# Mutations in a minibinder against a Dyadobacter DUF4136 domain-containing protein

Target, a DUF4136 domain-containing protein from Dyadobacter: MKKICILMILMVGCNTKSCNMDNLAGTLGTFQPWGFAASEDQMNKAIANLYAQNPKYVIPEKWKYLDNWEESGYGFLQGKIFYFGQIPEEMYYVSYSSDHIDDMKVMAISVRAVTDGNDSMRWFKNDEIQESEQKRINNRFYEEIIKKLEKLLGVPAQKFNP

Starting binder: NNEPFSKEEVEELKKIAEELIEKAGYAEDEEKFEKLKAILMLIIPAAADEGDEEKTIKKMEKAIKEFKARN

Backbone model:
């Protein structure tokens, strides 16, 4: 039909749908993002080993009803839930995906949502959390999960700006 | 004023990264060379908005030192 329509999309130079097709939707507005020089298979194995070495992070039976991300339409994401049974009791829904920077592969990972330590035990996104809690959550994720992933992957984590 | 690295600066940093890996003794170890290259190359975009060249190179040197300690 009209090739002009295709050229108009290309001439605008911001086909955001094409730019976002290779990235997971909604990665903006997550908690602190990290990048590793690692493949998806390497990250999958590292996370499996992390759980095996730290069974305390496995979601307990009483909270398994909150593992509803696939049913809520997030089944296309690589997502994992990490449980923290110490004060405060909370869980982090973490997503990770492969991306490319200047033809280099990067494994991007960040907290997407958290439960808080209150009786509600529901998922909250970054913009629903006060700044001081955002900082605490980012620090716990770094100290507990990212540092262990560095050791399991054998590469340092790089802190990325949103 | 934190300006992103130019394309020329990125290419220079890539060359410096390879030189650092060679000077560290990995020029003839293809597996370790490529692994270190992947690690160092990721430092460049992670530092682009805040970093200067000197700071970025120091991060590369630190990463090589840590790699040597592990391997």
């Amino acid at each position: 039909m009209k090739k002009i329509c295709i050229l108009m999309i290309l001439m605008v130079g911001c086909n955001t749908k094409s730019c976002n097709m290779d990235n997971l939707a909604g990665t903006l507005g997550t908690f602190q993002p990290w990048g590793f020089a690692a493949s998806e298979d390497q990250m999958n194995k590292a996370i499996a080993n992390l759980y095996a070495q730290n069974p305390k992070y496995v979601i307990p039976e009483k909270w398994k009803y909150l593992d509803n991300w696939e049913e809520s339409g997030y089944g296309f994401l690589q997502g994992k839930i990490f449980y923290f049974g110490q004060i405060p009791e909370e869980m982090y829904y973490v997503s990770y995906s492969s991306d490319h920077i200047d033809d280099m592969k990067v494994m991007a990972i960040s907290v997407r949502a958290v439960t808080d330590g209150n009786d509600s035990m529901r998922w909250f996104k970054n913009d629903e959390i006060q700044e001081s809690e955002q900082k605490r959550i980012n620090n716990r994720f770094y100290e507990e999960i990212i540092k262990k992933l560095e050791k399991l992957l054998g590469v340092p984590a790089q802190k990325f700006n949103p | 004023n934190n300006e992103p690295f130019s394309k020329e600066e990125v290419e220079e940093l890539k060359k410096i990264a390879e030189e650092l890996i060679e000077k560290a003794g990995y020029a003839e170890d293809e597996e370790k060379f490529e692994k270190l290259k992947a690690i160092l190359m990721l430092i460049i975009p992670a530092a682009a908005d805040e970093g200067d060249e000197e700071k970025t190179i120091k991060k590369m040197e630190k990463a090589i030192k840590e790699f040597k300690a592990r391997n």

All structures and outcomes here were predicted by computer, not measured in an assay.

## Lysine in place of Val10

Val10, in the binder's first helix, only grazed target Asp102. Lysine here seemed to leave predicted affinity higher, and the variant became the parent. Lys10 also made little contact with Asp102, but the binder shifted on the target. Attraction between the opposite charges may have helped.

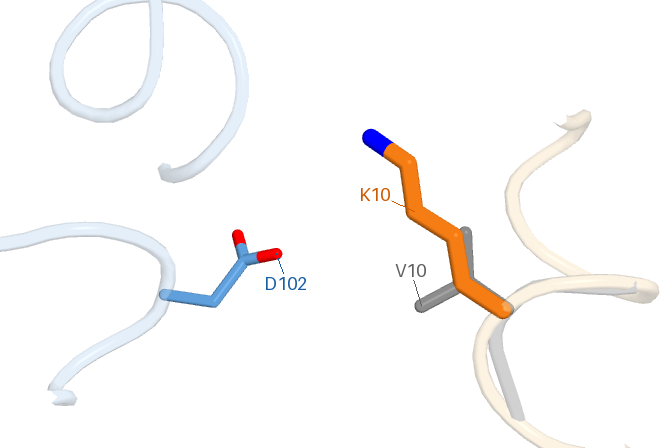
Lysine (orange) in place of Val10 (gray), with target Asp102 in blue. These views use one predicted model apiece and draw its polar contacts as dashes; the text counts only contacts that most of the models share.

## Leucine in place of Arg70

Arg70, in the binder's third helix, lightly touched target Gly154, Val155 and Pro156. With leucine, modelled affinity probably rose above the parent's, and the mutation was kept.

Leu70 packed against all three and also target Glu150 and Lys151, suggesting that a compact hydrophobic side chain suited this patch. As the binder shifted, its Lys35, Ile43 and Glu66 gained contacts with target Val155, Gln158 and Pro156 respectively, while its Leu42 left target Phe160.

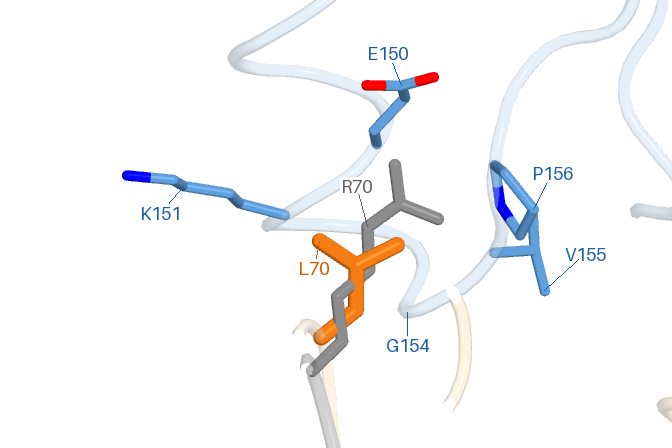
Leucine in place of Arg70, with target Glu150, Lys151 and Gly154 to Pro156.

## Leucine in place of Ala48

Ala48, in the binder's second helix, brushed target Asn161. The predicted effect of leucine was weaker binding, so alanine stayed. Leu48 touched Asn161 just as faintly, and the contacts did not explain the loss.

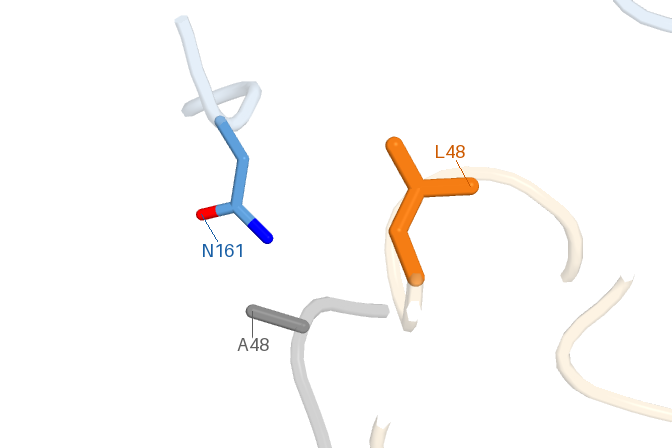
Leucine in place of Ala48, with target Asn161.

## Lysine in place of Glu19

Glu19, in the binder's first helix, had no lasting target contact. The prediction flagged lysine as a possible affinity loss, and it was dropped. Lys19 did not engage the target either, so the charge reversal presumably acted indirectly.

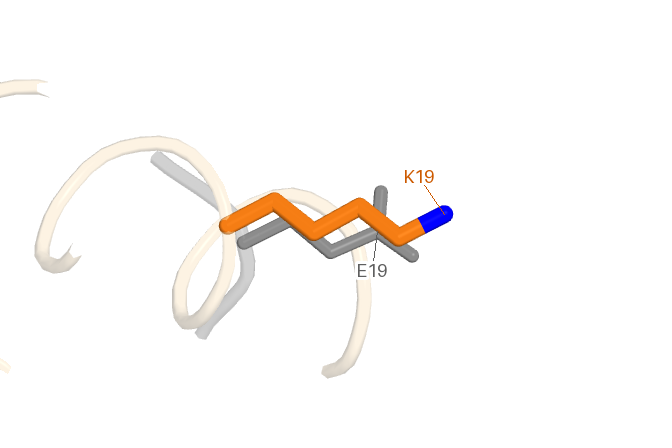
Lysine in place of Glu19, with no target residue near enough to show.

## Alanine in place of Pro45

Pro45, in the binder's second helix, rested against target Ile101. Alanine left the modelled hold far looser than the parent's, and the variant was set aside. No reliable complex emerged. In this parent, the smaller side chain may have given up packing that nothing else replaced.

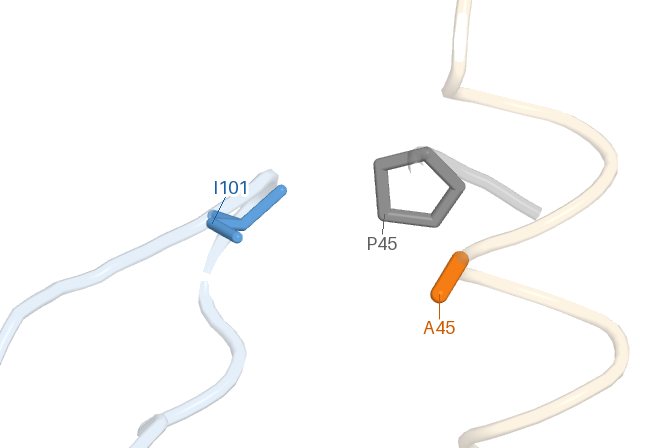
Alanine in place of Pro45, with target Ile101.

## Alanine in place of Leu36

Leu36, in the binder's second helix, made no consistent target contact. Given alanine, the variant was expected to fall far short of the parent in binding, and was discarded. It could not be placed confidently on the target, perhaps because leucine had supported the binder's own fold.

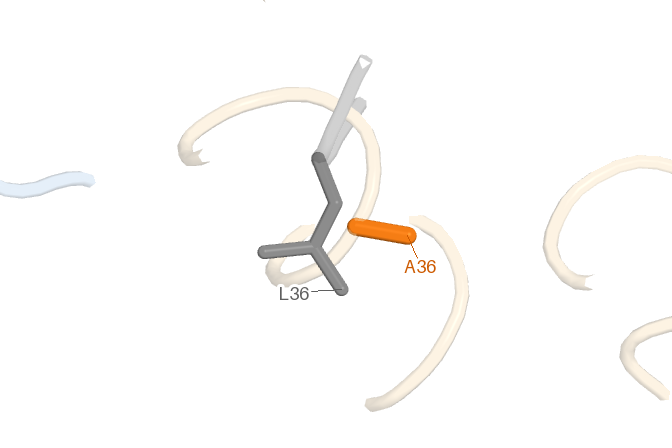
Alanine in place of Leu36, with no target residue near enough to show.

## Aspartate in place of Phe67

Phe67, in the binder's third helix, skimmed target Gly154 and Pro156. Aspartate appeared to leave computed affinity much lower, so phenylalanine stayed. Asp67 grazed only Gly154, the binder moved, and its Lys35 lost contact with target Val155. A small, charged side chain probably disrupted packing that positioned the helices.

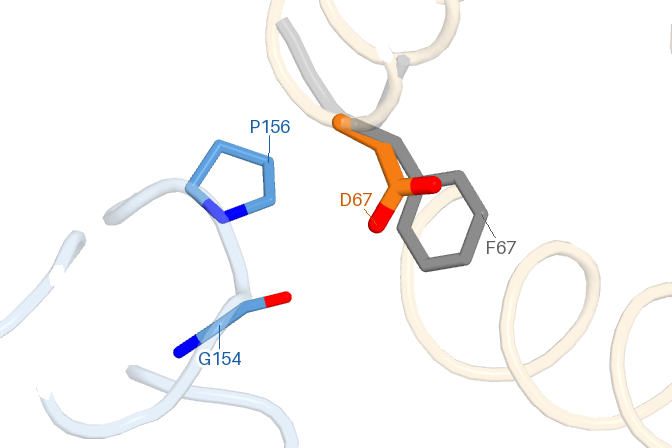
Aspartate in place of Phe67, with target Gly154 and Pro156.

## Threonine in place of Ile43, methionine in place of Leu70, histidine in place of Asn71

Binder Ile43 lay against target Gln158, and binder Leu70 covered target Glu150, Lys151 and Gly154 to Pro156. The binder's terminal Asn71 hydrogen-bonded to the backbone of Gly154. With all three mutations, predicted affinity probably sank below the parent's, and none was kept.

Thr43 and His71 preserved their predecessors' contacts, while Met70 lost only Lys151. That loss may have mattered, but the mutations were not tested separately.

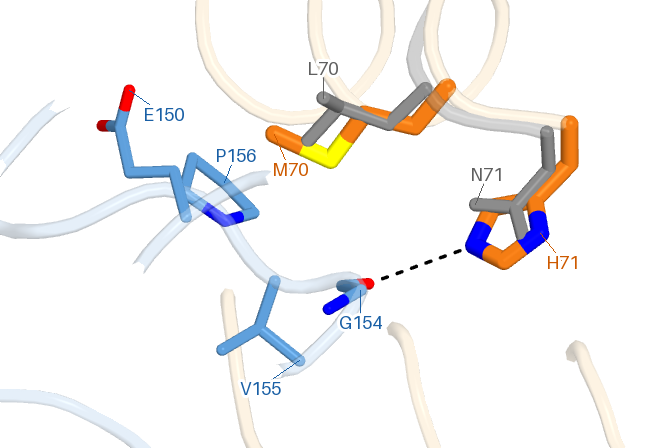
Methionine in place of Leu70 and histidine in place of Asn71, with target Glu150 and Gly154 to Pro156.

## Threonine in place of Asn71

Binder Asn71 formed the hydrogen bond to the backbone of target Gly154. The expected effect of threonine was much weaker binding, and the parent stood. The binder's position became uncertain. Threonine, shorter and branched close to the main chain, may have missed a bond that asparagine and histidine could both make.

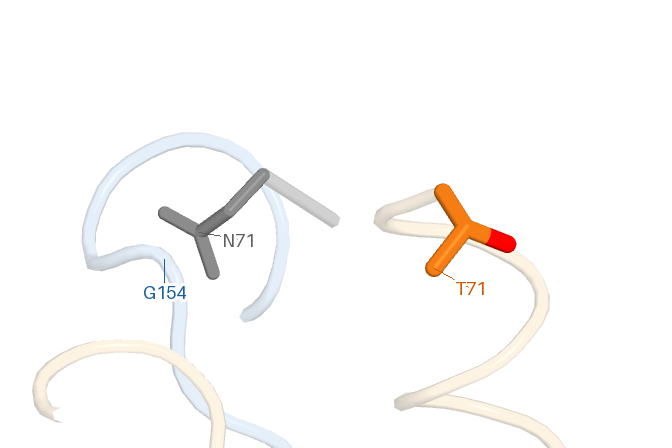
Threonine in place of Asn71, with target Gly154.

## Tyrosine in place of Leu42, glutamine in place of Ala46, arginine in place of Leu70

Binder Leu42 nestled against target Phe36, Ala37 and Val106, binder Ala46 against target Phe160, and binder Leu70 against the patch around target Gly154. The combination was flagged for a possible large loss of predicted affinity and was dropped.

No dependable binding arrangement was found. The larger residues at 42 and 46 may have crowded the interface, and arginine undid an earlier gain, but their shares here were unclear.

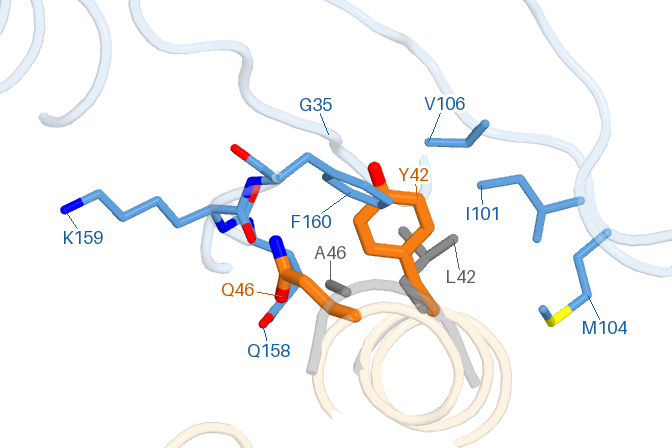
Tyrosine in place of Leu42 and glutamine in place of Ala46, with target residues including Val106, Gln158 and Phe160.

## Tryptophan in place of Phe67

Binder Phe67 made only glancing contact with target Gly154 and Pro156. Tryptophan left the predicted hold far looser and was not adopted. The complex was no longer well defined. Since aspartate also fared badly, the position seemed to depend on both size and hydrophobicity.

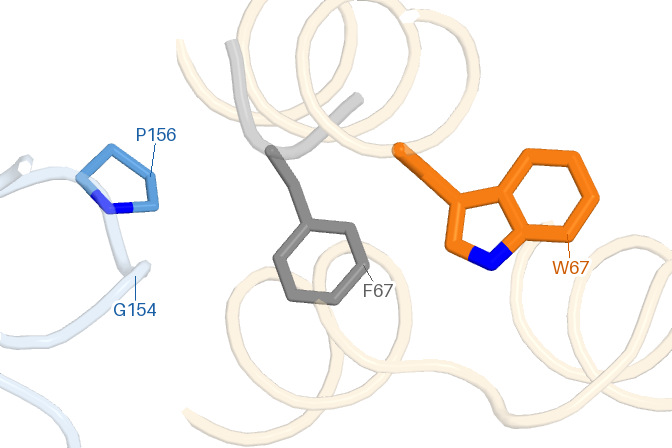
Tryptophan in place of Phe67, with target Gly154 and Pro156.

## Phenylalanine in place of Ile39

Ile39, in the binder's second helix, sat against target Val155 and Pro156. Given phenylalanine, binding was expected to fall far short of the parent's, so isoleucine stayed. The variant had no convincing position on the target, possibly because the rigid ring could not fit against this loop.

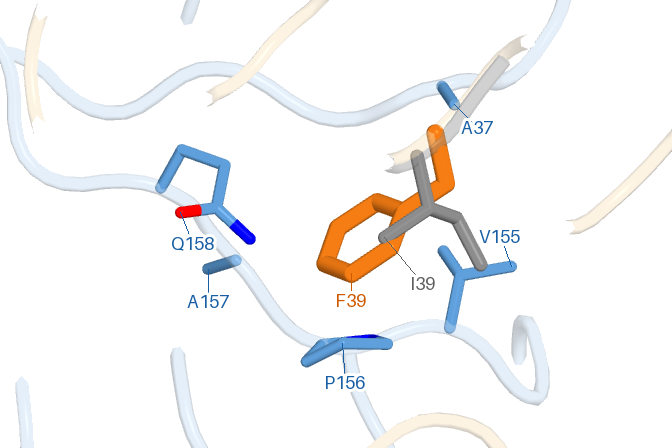
Phenylalanine in place of Ile39, with target Ala37 and Val155 to Gln158.

## Valine in place of Ile43, alanine in place of Pro45, glutamate in place of Lys59

Binder Ile43 and Pro45 touched target Gln158 and Ile101 respectively, while Lys59, in the binder's third helix, had no regular target partner. Together, the mutations seemed to leave predicted affinity much higher, and this variant became the parent.

Val43 kept Gln158, Ala45 met target Phe160, and Glu59 stayed off the interface. Binder Lys14 gained a salt bridge to target Asp102, and binder Ala38 and Leu42 gained packing against target Met104 and Phe160 respectively. Ala45 alone had been very unfavorable, so its effect evidently depended on its companions. Trimming both 43 and 45 may have let the helix settle more closely, though a role for Glu59 could not be excluded.

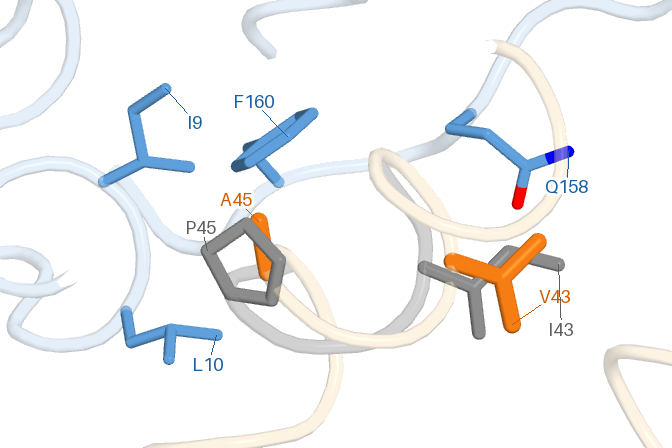
Alanine in place of Pro45 and valine in place of Ile43, with target Ile9, Leu10, Gln158 and Phe160.

## Proline in place of Glu3, tyrosine in place of Met41, lysine in place of Glu53

Met41, in the binder's second helix, contacted target Ile101, Asp102 and Met104. Binder Glu3, in the opening loop, and Glu53, in the third helix, had no persistent target contacts. The variant's computed affinity probably rose above the parent's, and all three mutations were carried forward.

Tyr41 lay against Ile101 and Met104, and binder Lys37 also reached Met104. Pro3 and Lys53 remained off the interface. An aromatic ring on two hydrophobic side chains was a plausible cause, but no variant isolated it.

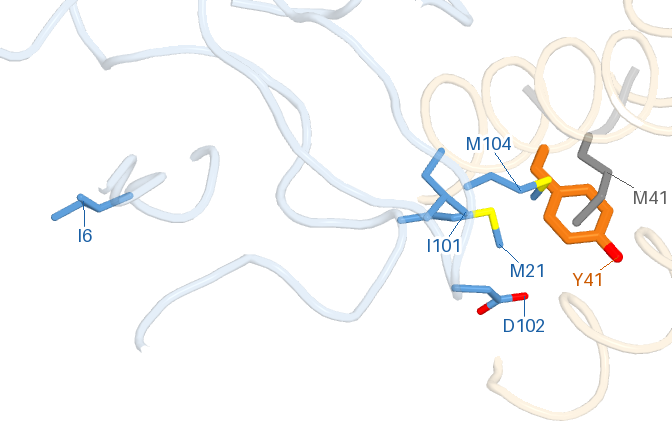
Tyrosine in place of Met41, with target residues including Ile101, Asp102 and Met104.

## Leucine in place of Lys37

Lys37, in the binder's second helix, leaned on target Met104. With leucine, predicted binding was neither stronger nor weaker, and lysine stayed. Leu37 made the same contact, suggesting that either side chain's hydrocarbon portion sufficed.

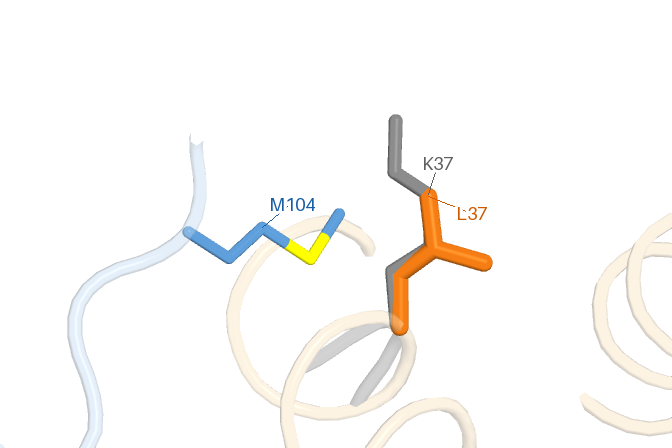
Leucine in place of Lys37, with target Met104.

## Tryptophan in place of Lys10

By now, binder Lys10 had no stable target contact. Tryptophan was flagged as possibly making no difference to predicted affinity and was not kept. Trp10 only brushed target Ile101, probably too lightly to matter.

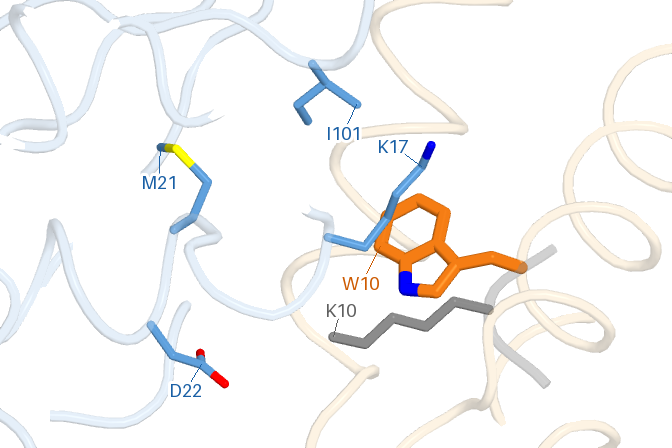
Tryptophan in place of Lys10, with target Lys17, Met21, Asp22 and Ile101.

## Tyrosine in place of Leu42

Binder Leu42 sat among target Phe36, Ala37, Ile101, Val106, Gln158 and Phe160. Tyrosine alone left the modelled hold far looser, so leucine remained. As in the earlier combination containing Tyr42, no trustworthy complex emerged. This largely hydrophobic pocket probably could not take a bigger ring with a polar hydroxyl.

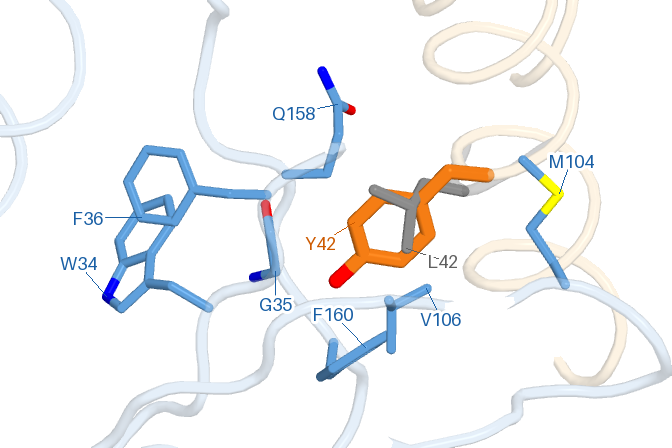
Tyrosine in place of Leu42, with target residues including Phe36, Val106, Gln158 and Phe160.

## Tyrosine in place of Lys10, isoleucine in place of Ala45, lysine in place of Glu66

Binder Lys10 lacked a steady target partner, binder Ala45 touched target Met21 and Phe160, and Glu66, in the binder's third helix, touched target Pro156. Given these mutations, the variant was expected to roughly equal the parent in binding, and did not replace it.

The binder shifted, with Tyr10 still unengaged. Ile45 met target Ile101 and Phe160, while Lys66 kept Pro156 and added a salt bridge to target Glu150. The effects may have been small or may have cancelled.

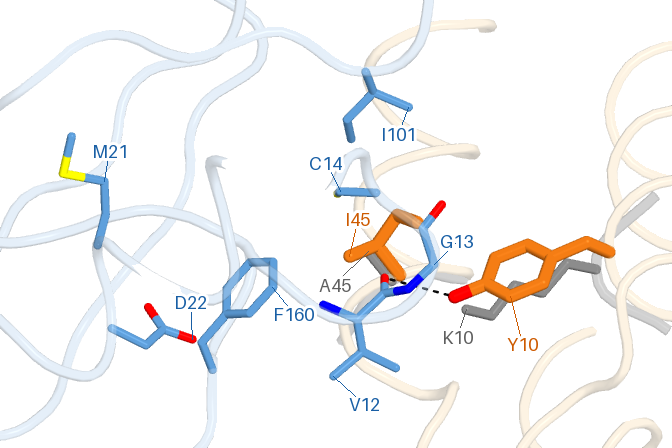
Isoleucine in place of Ala45 and tyrosine in place of Lys10, with target residues including Met21, Ile101 and Phe160.

## Isoleucine in place of Lys37, tyrosine in place of Phe67, valine in place of Leu70

Binder Lys37 touched target Met104, binder Phe67 grazed target Gly154 and Pro156, and binder Leu70 covered target Glu150, Lys151 and Gly154 to Pro156. The mutations appeared to leave predicted affinity much lower, and the parent was retained.

The variant could not be positioned reliably. Tyrosine's hydroxyl or valine's shorter reach seemed likelier causes than the change at 37, which had tolerated leucine, but none was tested alone.

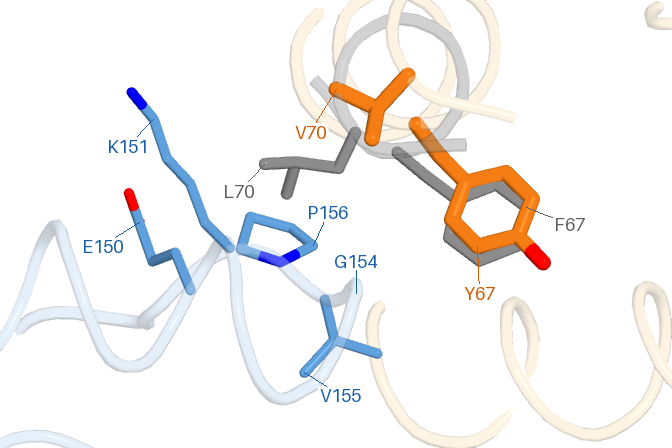
Valine in place of Leu70 and tyrosine in place of Phe67, with target Glu150, Lys151 and Gly154 to Pro156.

## The mutations carried forward

The best design carried Pro3, Lys10, Tyr41, Val43, Ala45, Lys53, Glu59 and Leu70, and was predicted to bind far better than the starting binder.

Final sequence: NNPPFSKEEKEELKKIAEELIEKAGYAEDEEKFEKLKAILYLVIAAAADEGDKEKTIKEMEKAIKEFKALN

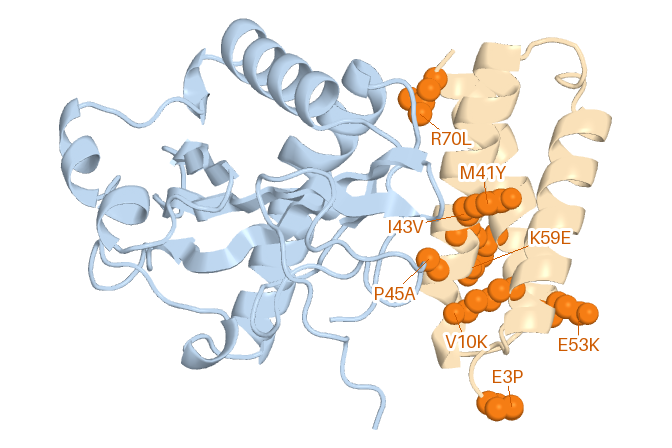
The final complex, with the target pale blue, the binder pale orange and side chains that differ from the start as orange spheres.

The predictions favored a closely fitting, mostly hydrophobic face on the binder's second helix. Leu42 filled the pocket around target Phe36, Val106 and Phe160, Ile39 met target Val155 and Pro156, and Tyr41 covered target Ile101 and Met104. The binder's small Val43, Ala45 and Ala46 lay along target Gln158 and Phe160, although Ala45 was favored only in combination. Around this face, the predictions favored leucine at 70 on the patch around target Gly154, asparagine at 71 bonding to that glycine's backbone, and lysine at 14 pairing with target Asp102.

They argued against aromatic rings at binder positions 39 and 42, alanine at 36, leucine at 48, lysine at 19 and threonine at 71. They also disfavored every variant that replaced binder Phe67, even though it hardly met the target.